# Fitting a helical minibinder to a tetratricopeptide repeat protein

How do you get a grip on a surface that mixes aromatic rings, greasy side chains, carboxylates and glycine-rich loops? Burying the oily parts pays, but any polar group buried with them needs a partner to replace its water. That was the problem posed by our target, a tetratricopeptide repeat protein from Azospirillum.

The target sequence: LKAAIGSPTPSPAGNPPVADGDRAAALDACIALAERNRLDPVVHYRLGLLEEELGVGDPIAAFKRALYLDSDFALADYHLALAYWRRGKLAPAQRHFRNARATVAAHDATELVAEGGGLTVAELRSMIDLWFSGEEP

The starting design, an 81-residue minibinder: NNEKKLLIIIDLIVIIYQKIDMLDPIYNHAMKKIKKAKKKGKKKKAKKIEKKVKKQYKKLKNSLMRRLDRFKKKMKKIAKK

The predicted pose of the binder on its target:
């Protein structure tokens, strides 16, 4: 617990926010939850987050399953775009950033984004816009 | 109960760390585009966009860092009792 909070979050192979054993246990639990709750988009989204952070599994497939179950899941689109971008897949990354932006455009700027930990629509929109920087509004 | 609350707070902290971790690469991506625009002779347009990007990056990073700090404080409070 203390290791999860006190650790900086460098690029991929650095000090993770949680101890490695705890992250492996979290992954196993999330896989089990996904198998028991195959129709819950949140469980697939969380699996994708852990897989991407740990560099294992298939986070793109997990985010896609979340979006299949809930096409209005802006954070799943956002993280799917990041996953494609990290793998050099610029075109799909752009598509999913655009999808996330379109989804949040239908919501009030002060509204909280589902699974965002208190993140507002305005904040998520700004994060997406940062990626498209160099494009005029 | 406190154990369940603590696990939820840890999940929120991890999510915020992931967002902060991706801001620097996204910012660098944007700065590369701006550098290309300057080389193509669009210096005034690129400088205007550069100022906007730096302001957006600073605002986002500060907001996420404040949220992280609040969650860390909340977690420490729950862990003490």
């Amino acid at each position: 617990l203390k290791a999860a909070i006190g650790s900086p979050t460098p690029s991929p192979a650095g000090n993770p926010p949680v101890a490695d054993g705890d992250r492996a246990a979290a992954l196993d639990a999330c896989i089990a939850l996904a198998e028991r709750n195959r129709l819950d988009p949140v469980v697939h989204y969380r699996l994708g987050l852990l897989e991407e952070e740990l560099g294992v599994g298939d986070p793109i497939a997990a985010f896609k399953r979340a979006l299949y179950l809930d096409s209005d899941f802006a954070l799943a689109d956002y993280h799917l775009a990041l996953a494609y971008w990290r793998r050099g897949k610029l075109a799909p990354a752009q598509r999913h950033f655009r999808n996330a932006r379109a989804t949040v455009a239908a919501h009030d700027a002060t509204e909280l984004v589902a699974e965002g930990g208190g993140l507002t629509v305005a904040e998520l929109r700004s994060m997406i816009d940062l990626w498209f920087s160099g494009e005029e509004p | 109960n406190n154990e369940k609350k603590l696990l939820i707070i840890i999940d929120l902290i991890v999510i915020i760390y992931q967002k902060i971790d991706m801001l620097d690469p996204i910012y660098n991506h944007a700065m590369k585009k701006i550098k290309k625009a300057k080389k193509k002779g669009k210096k005034k347009k690129a400088k205007k966009i550069e100022k906007k990007v730096k302001k957006q990056y600073k605002k986002l990073k500060n907001s996420l860092m404040r949220r992280l700090d609040r969650f860390k404080k909340k977690m420490k409070k729950i862990a003490k009792k």

Every structure and binding effect here was computed, and none was measured. A script chose the edits, always in the binder, and applied each set to the best design so far. At the outset, the binder had no reliable predicted placement on the target.

## Q18→R and K33→L

In the Q18→R, K33→L variant, the bond with the target was predicted to be weaker than in the starting design. The first helix gained a positive charge at one position and lost one at another. Neither design docked convincingly, so contacts could not tell us why, and the edits were dropped.

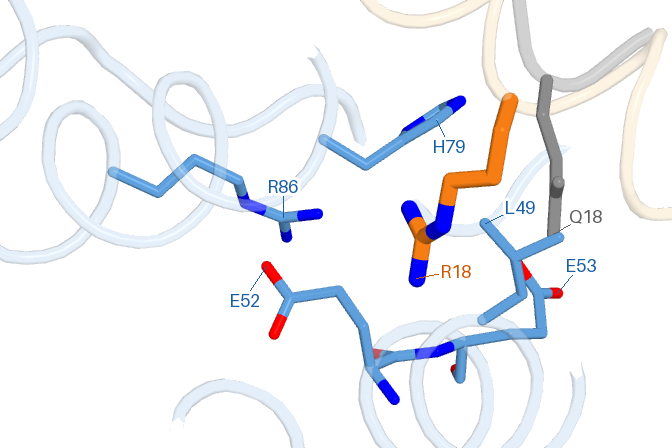
Q18→R with the target's L49, E52, E53, H79 and R86; close-ups show the old side chain in gray, the new in orange and target residues in blue. These views use one predicted model apiece and draw its polar contacts as dashes; some don't hold up in repeat predictions, and the text doesn't count them.

## Q18→M, A30→P and K52→Y

In this model, Q18→M, A30→P and K52→Y appeared to leave the binder worse at binding, and were discarded. Proline lacks the backbone NH that a helix relies on, so it may have disturbed the first helix. With several edits and no dependable pose, that remained a guess.

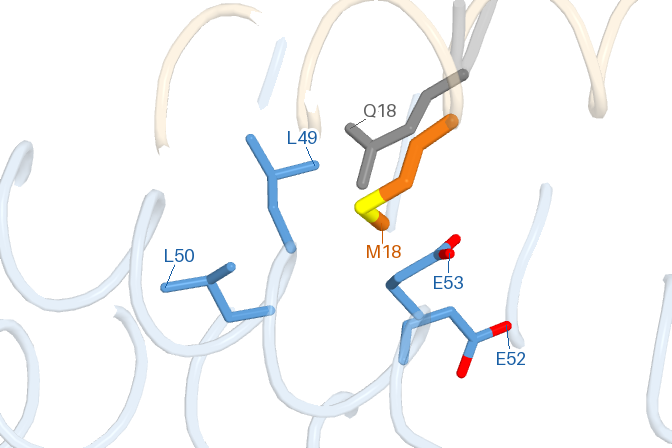
Q18→M with the target's L49, L50, E52 and E53.

## Y17→L and M22→V

Y17→L and M22→V probably made no difference to predicted binding. Both put smaller aliphatic side chains on the first helix, but the binder still found no clear seat, and the starting design stayed.

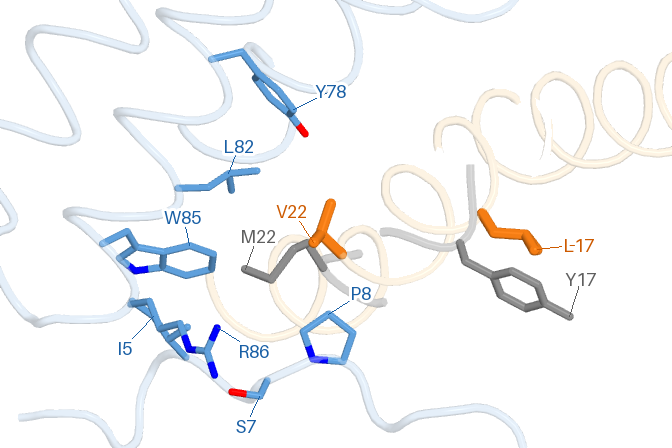
M22→V and Y17→L with target residues including Y78, L82 and W85.

## P25→A, K45→E and L60→F

The P25→A, K45→E, L60→F variant was expected to lose affinity. It removed a proline from the first helix, and reversed a charge and added a ring on the second. Again there were no trustworthy contacts to explain the result, and nothing was kept.

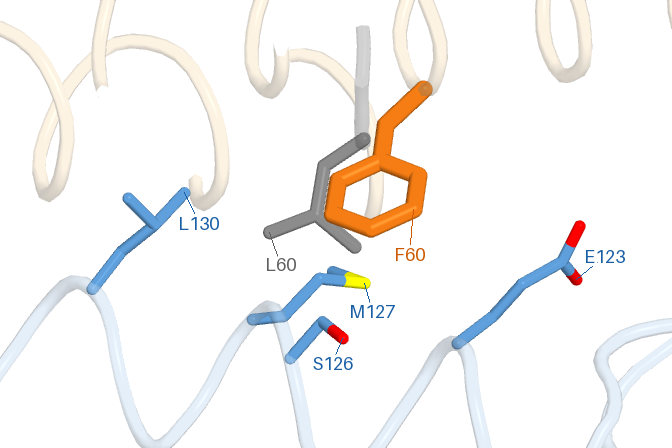
L60→F with the target's E123, S126, M127 and L130.

## L64→I

In the L64→I variant, the modelled bond was stronger, and this became the best design so far. Simply moving a side-chain branch on the second helix gave us a credible pose. Yet I64 only grazed the target's M127, so its own contact hardly explained the gain.

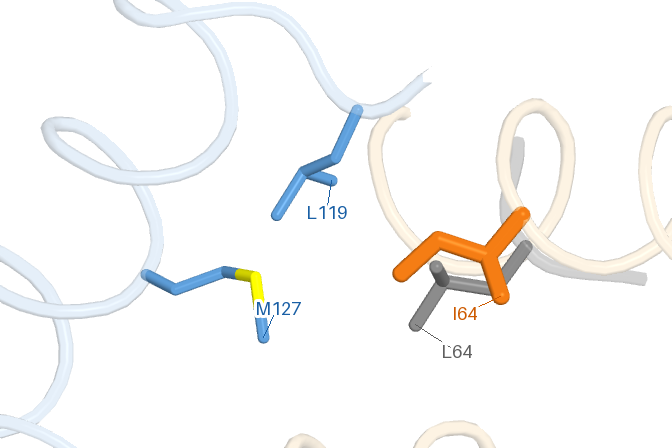
L64→I with the target's L119 and M127.

## M22→Q and I64→F

In this model, M22→Q and I64→F appeared to make a better binder, and both were carried forward. M22 had rested against the target's Y78, H79 and M127, with a backbone-mediated hydrogen bond to Y78. Q22 also hydrogen-bonded to Y78, and lay against that ring and L82. The larger F64 reached beyond the target's M127 to L119 and E123, plausibly filling space that isoleucine had left empty.

The binder also shifted. Its L12 and I15 met the target's G117 and its K19 met M127, while its I26 left the target's Y78, L82 and F97. Neither edit could claim the gain alone.

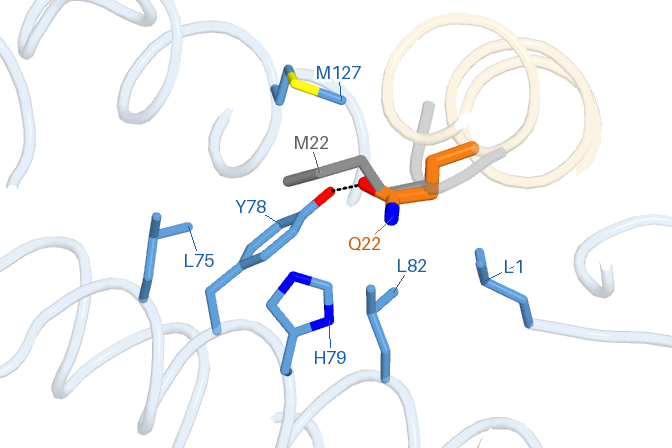
M22→Q with target residues including Y78, H79, L82 and M127.

## I26→E, A30→G and L60→N

I26→E, A30→G and L60→N probably impaired predicted binding severely, and were rejected. I26 had nestled against the target's W85, L130 and W131, A30 against S133, and L60 against E123, S126 and M127. Now the pose became unreliable. Polar groups in those sheltered positions were a likely cause, though glycine could also have loosened the helix.

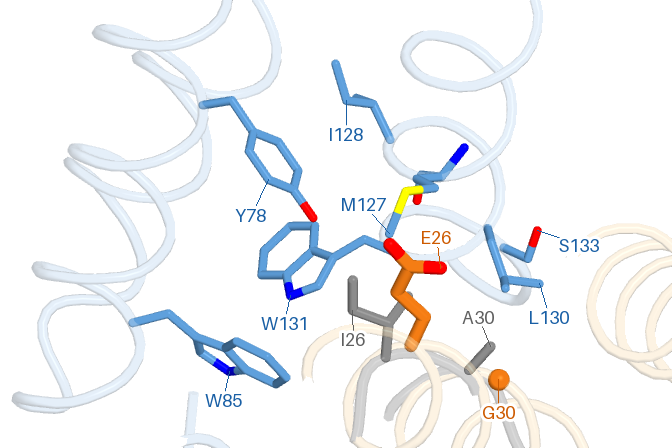
I26→E and A30→G, laid onto the earlier pose, with target residues including W85, L130, W131 and S133.

## L60→F

The L60→F variant was predicted to lose a great deal of affinity, so leucine stayed. This time the edit stood alone, and it sufficed to lose the well-defined pose. Phenylalanine is hydrophobic too, so shape was the likely trouble: a rigid ring may not have fitted where leucine met the target's E123, S126 and M127.

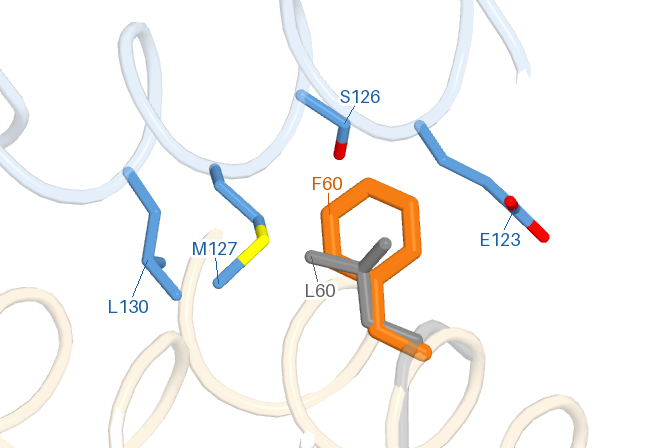
L60→F, laid onto the earlier pose, with the target's E123, S126, M127 and L130.

## I26→N and R67→M

In the I26→N, R67→M variant, the computed bond was far weaker, and the design was set aside with no reliable pose. Asparagine put an amide where isoleucine had covered the target's W85, L130 and W131. Methionine could replace neither R67's salt bridge with the target's E123 nor its hydrogen bond to the G118 backbone. Either loss might have been responsible.

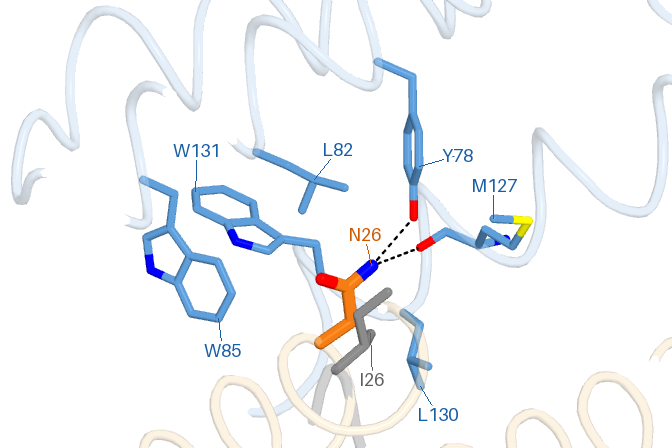
I26→N with the target's Y78, L82, W85, M127, L130 and W131.

## V14→G and P25→M

In this model, V14→G and P25→M appeared to leave the binder far better at binding, and both were kept. Position 14 had no lasting contact before or after, and M25 leaned on the target's W85 as proline had. The binder's I26 gained the target's M127, while its L23 lost that contact and its K33 lost a salt bridge to E135.

These changes scarcely explained so large a gain. Methionine may have steadied the helix and suited the indole ring better, but the edits were never separated, and the earlier design with P25→A had also removed the proline without benefit.

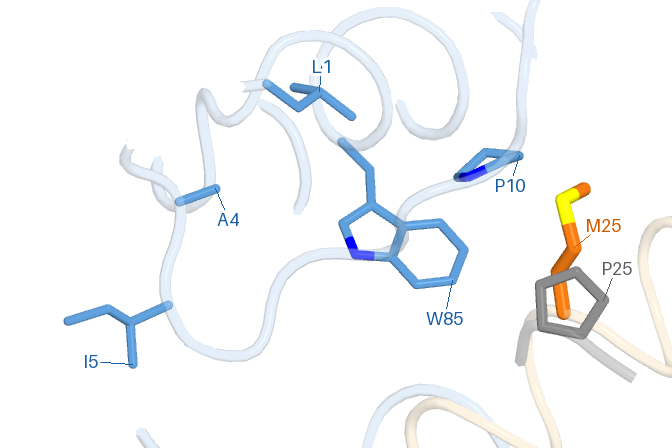
P25→M with the target's L1, A4, I5, P10 and W85.

## Q18→S, K19→T and H29→F

Q18→S, K19→T and H29→F probably improved predicted binding, giving a new best design so far in a shifted pose. Q18 had made no lasting contact, and S18 just brushed the target's G14. K19 had hydrogen-bonded to the target's H79 and touched L119, whereas T19 rested on M127. F29 kept histidine's partners, the target's W85 and W131. A less polar ring plausibly suited those tryptophans, although the credit belonged to the set.

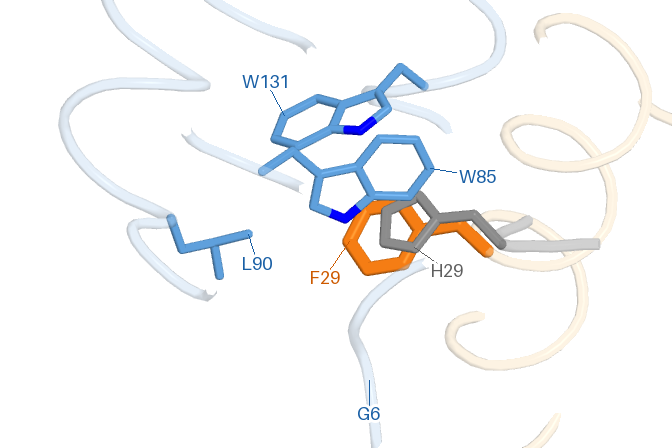
H29→F with the target's G6, W85, L90 and W131.

## Y17→A, I49→L and Q56→E

The Y17→A, I49→L, Q56→E variant was expected to keep about the same affinity, and was not adopted. Position 17 stayed clear of the target. L49 settled on the target's S133, where isoleucine had only skimmed S133 and G134. E56 retained glutamine's contact with the target's L130 and added a hydrogen bond to S126. Perhaps that bond merely repaid the cost of taking water from a carboxylate.

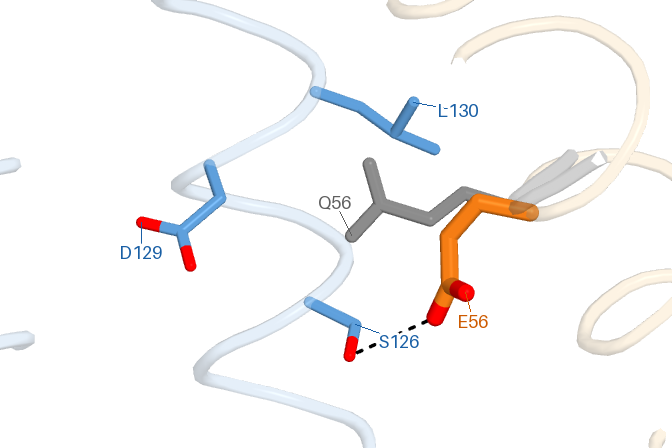
Q56→E with the target's S126, D129 and L130.

## I15→L, F29→L and R67→T

In the I15→L, F29→L, R67→T variant, the predicted bond was much weaker, and the edits were abandoned. Position 15 loosened its hold on the target's G117, and position 29 kept W85 but lost W131. Short, neutral T67 reached neither the target's E123 nor G118. The pose moved, and the binder's K33 lost its hydrogen bond to the W131 backbone. Both designs that replaced R67 had now fared badly, though neither isolated it.

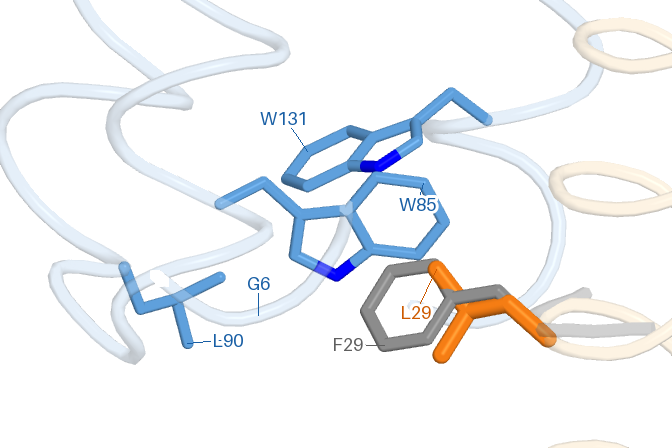
F29→L with the target's G6, W85, L90 and W131.

## L12→D

In this model, L12→D appeared to leave binding no better or worse, and L12 stayed. Aspartate barely reached the target's G117, on which leucine had rested. Meanwhile the binder's I15 gained the target's G116, and its D11 and K42 formed salt bridges with R46 and E136, respectively. Either these compensated, or leucine had contributed little.

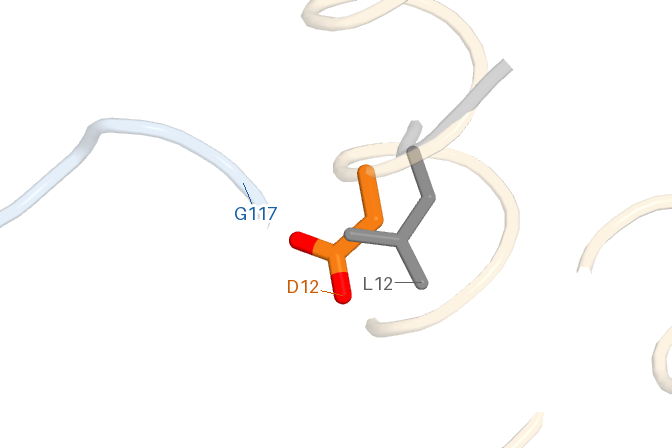
L12→D with the target's G117.

## I10→E and D21→E

I10→E and D21→E probably made no difference to predicted binding, and were not retained. The pose shifted, but neither position held a lasting contact before or after. Presumably the carboxylates could remain in water.

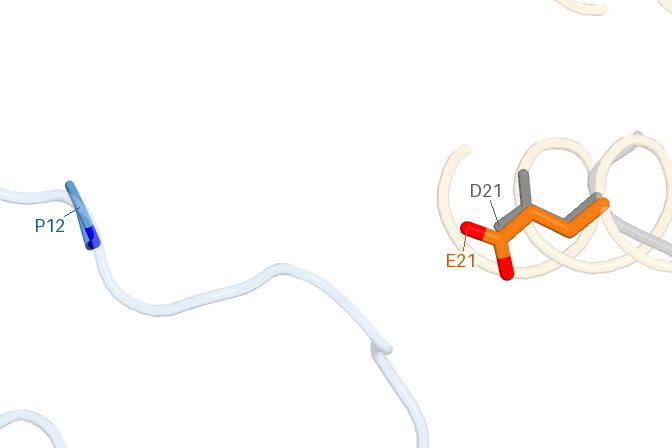
D21→E with the target's P12.

## K33→V and V53→E

The K33→V, V53→E variant was predicted to lose affinity, and was dropped. V33 still touched the target's G134 but lacked lysine's hydrogen bonds to the W131 and S133 backbone. E53 stayed on the target's L130 and added a hydrogen bond to S133.

Elsewhere, the binder's D11, Y27 and Q56 gained contacts with the target's R46, L130 and S126, respectively, while Q56 left L130 and L60 left M127. The new contacts apparently did not make up for the lost ones, or for placing a charge beside a leucine.

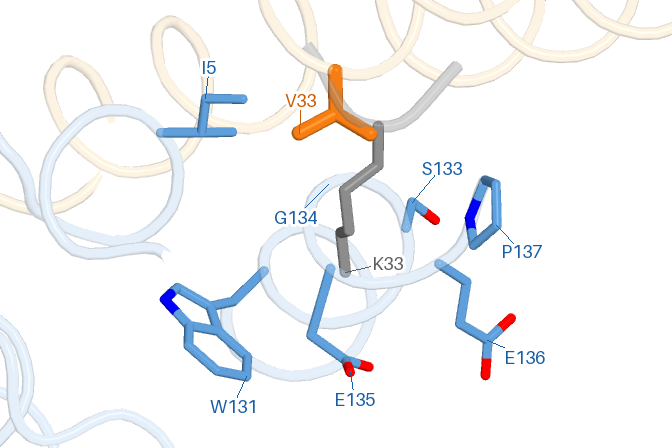
K33→V with target residues including W131, S133, G134 and E135.

## Y17→A

In the Y17→A variant, the modelled bond was about as strong as in the best design so far, which stayed. The pose shifted, but neither side chain engaged the target steadily, suggesting that the ring was dispensable.

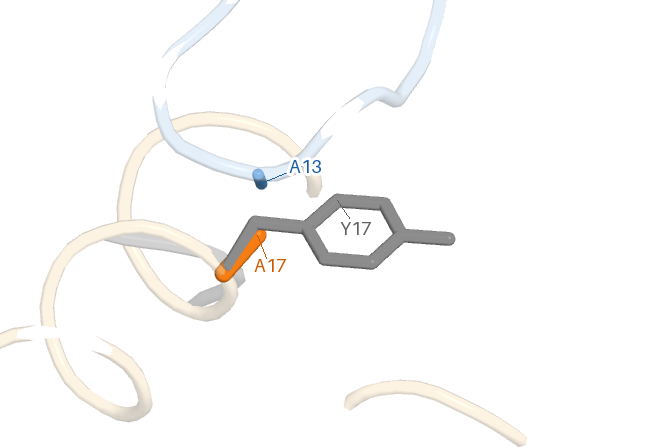
Y17→A with the target's A13.

## The final design and what this target wanted

The overall best carried V14→G, Q18→S, K19→T, M22→Q, P25→M, H29→F and L64→F, the last by way of isoleucine. It had a confidently modelled interface and was predicted to bind far better than the start.

The final sequence: NNEKKLLIIIDLIGIIYSTIDQLDMIYNFAMKKIKKAKKKGKKKKAKKIEKKVKKQYKKLKNSFMRRLDRFKKKMKKIAKK

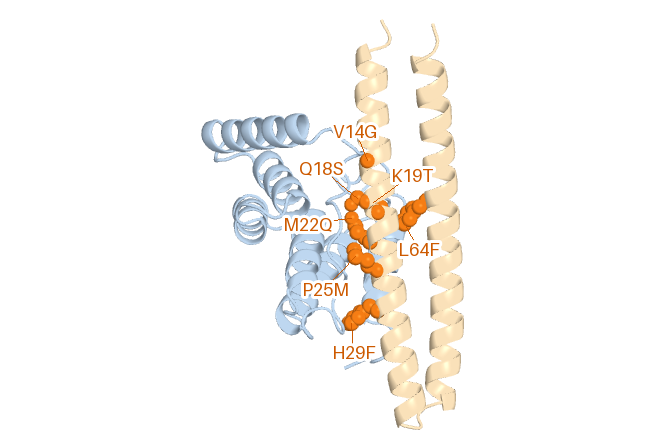
The final complex, with the target in pale blue, the binder in pale orange and side chains that differ from the start as orange spheres.

The predictions favored a nonpolar center. On the binder's first helix, M25, I26 and aromatic F29 covered the target's W85, with I26 and F29 also reaching W131. On the second, aliphatic V53 met the target's L130, while leucine at 60 and the larger phenylalanine at 64 met M127, as did the first helix's T19.

Around that center, they favored polar side chains with partners: the binder's Q22 with the target's Y78, S63 with E123, long, positive K33 with the W131 and S133 backbone, and R67 with E123 and the G118 backbone. Binder positions 10, 12, 17 and 21 appeared tolerant.

The clearest thing to avoid was phenylalanine at binder position 60. From combined edits, and so less certainly, the predictions also argued against polar residues at 26 or 60, a smaller side chain at 29, and giving up K33 or R67.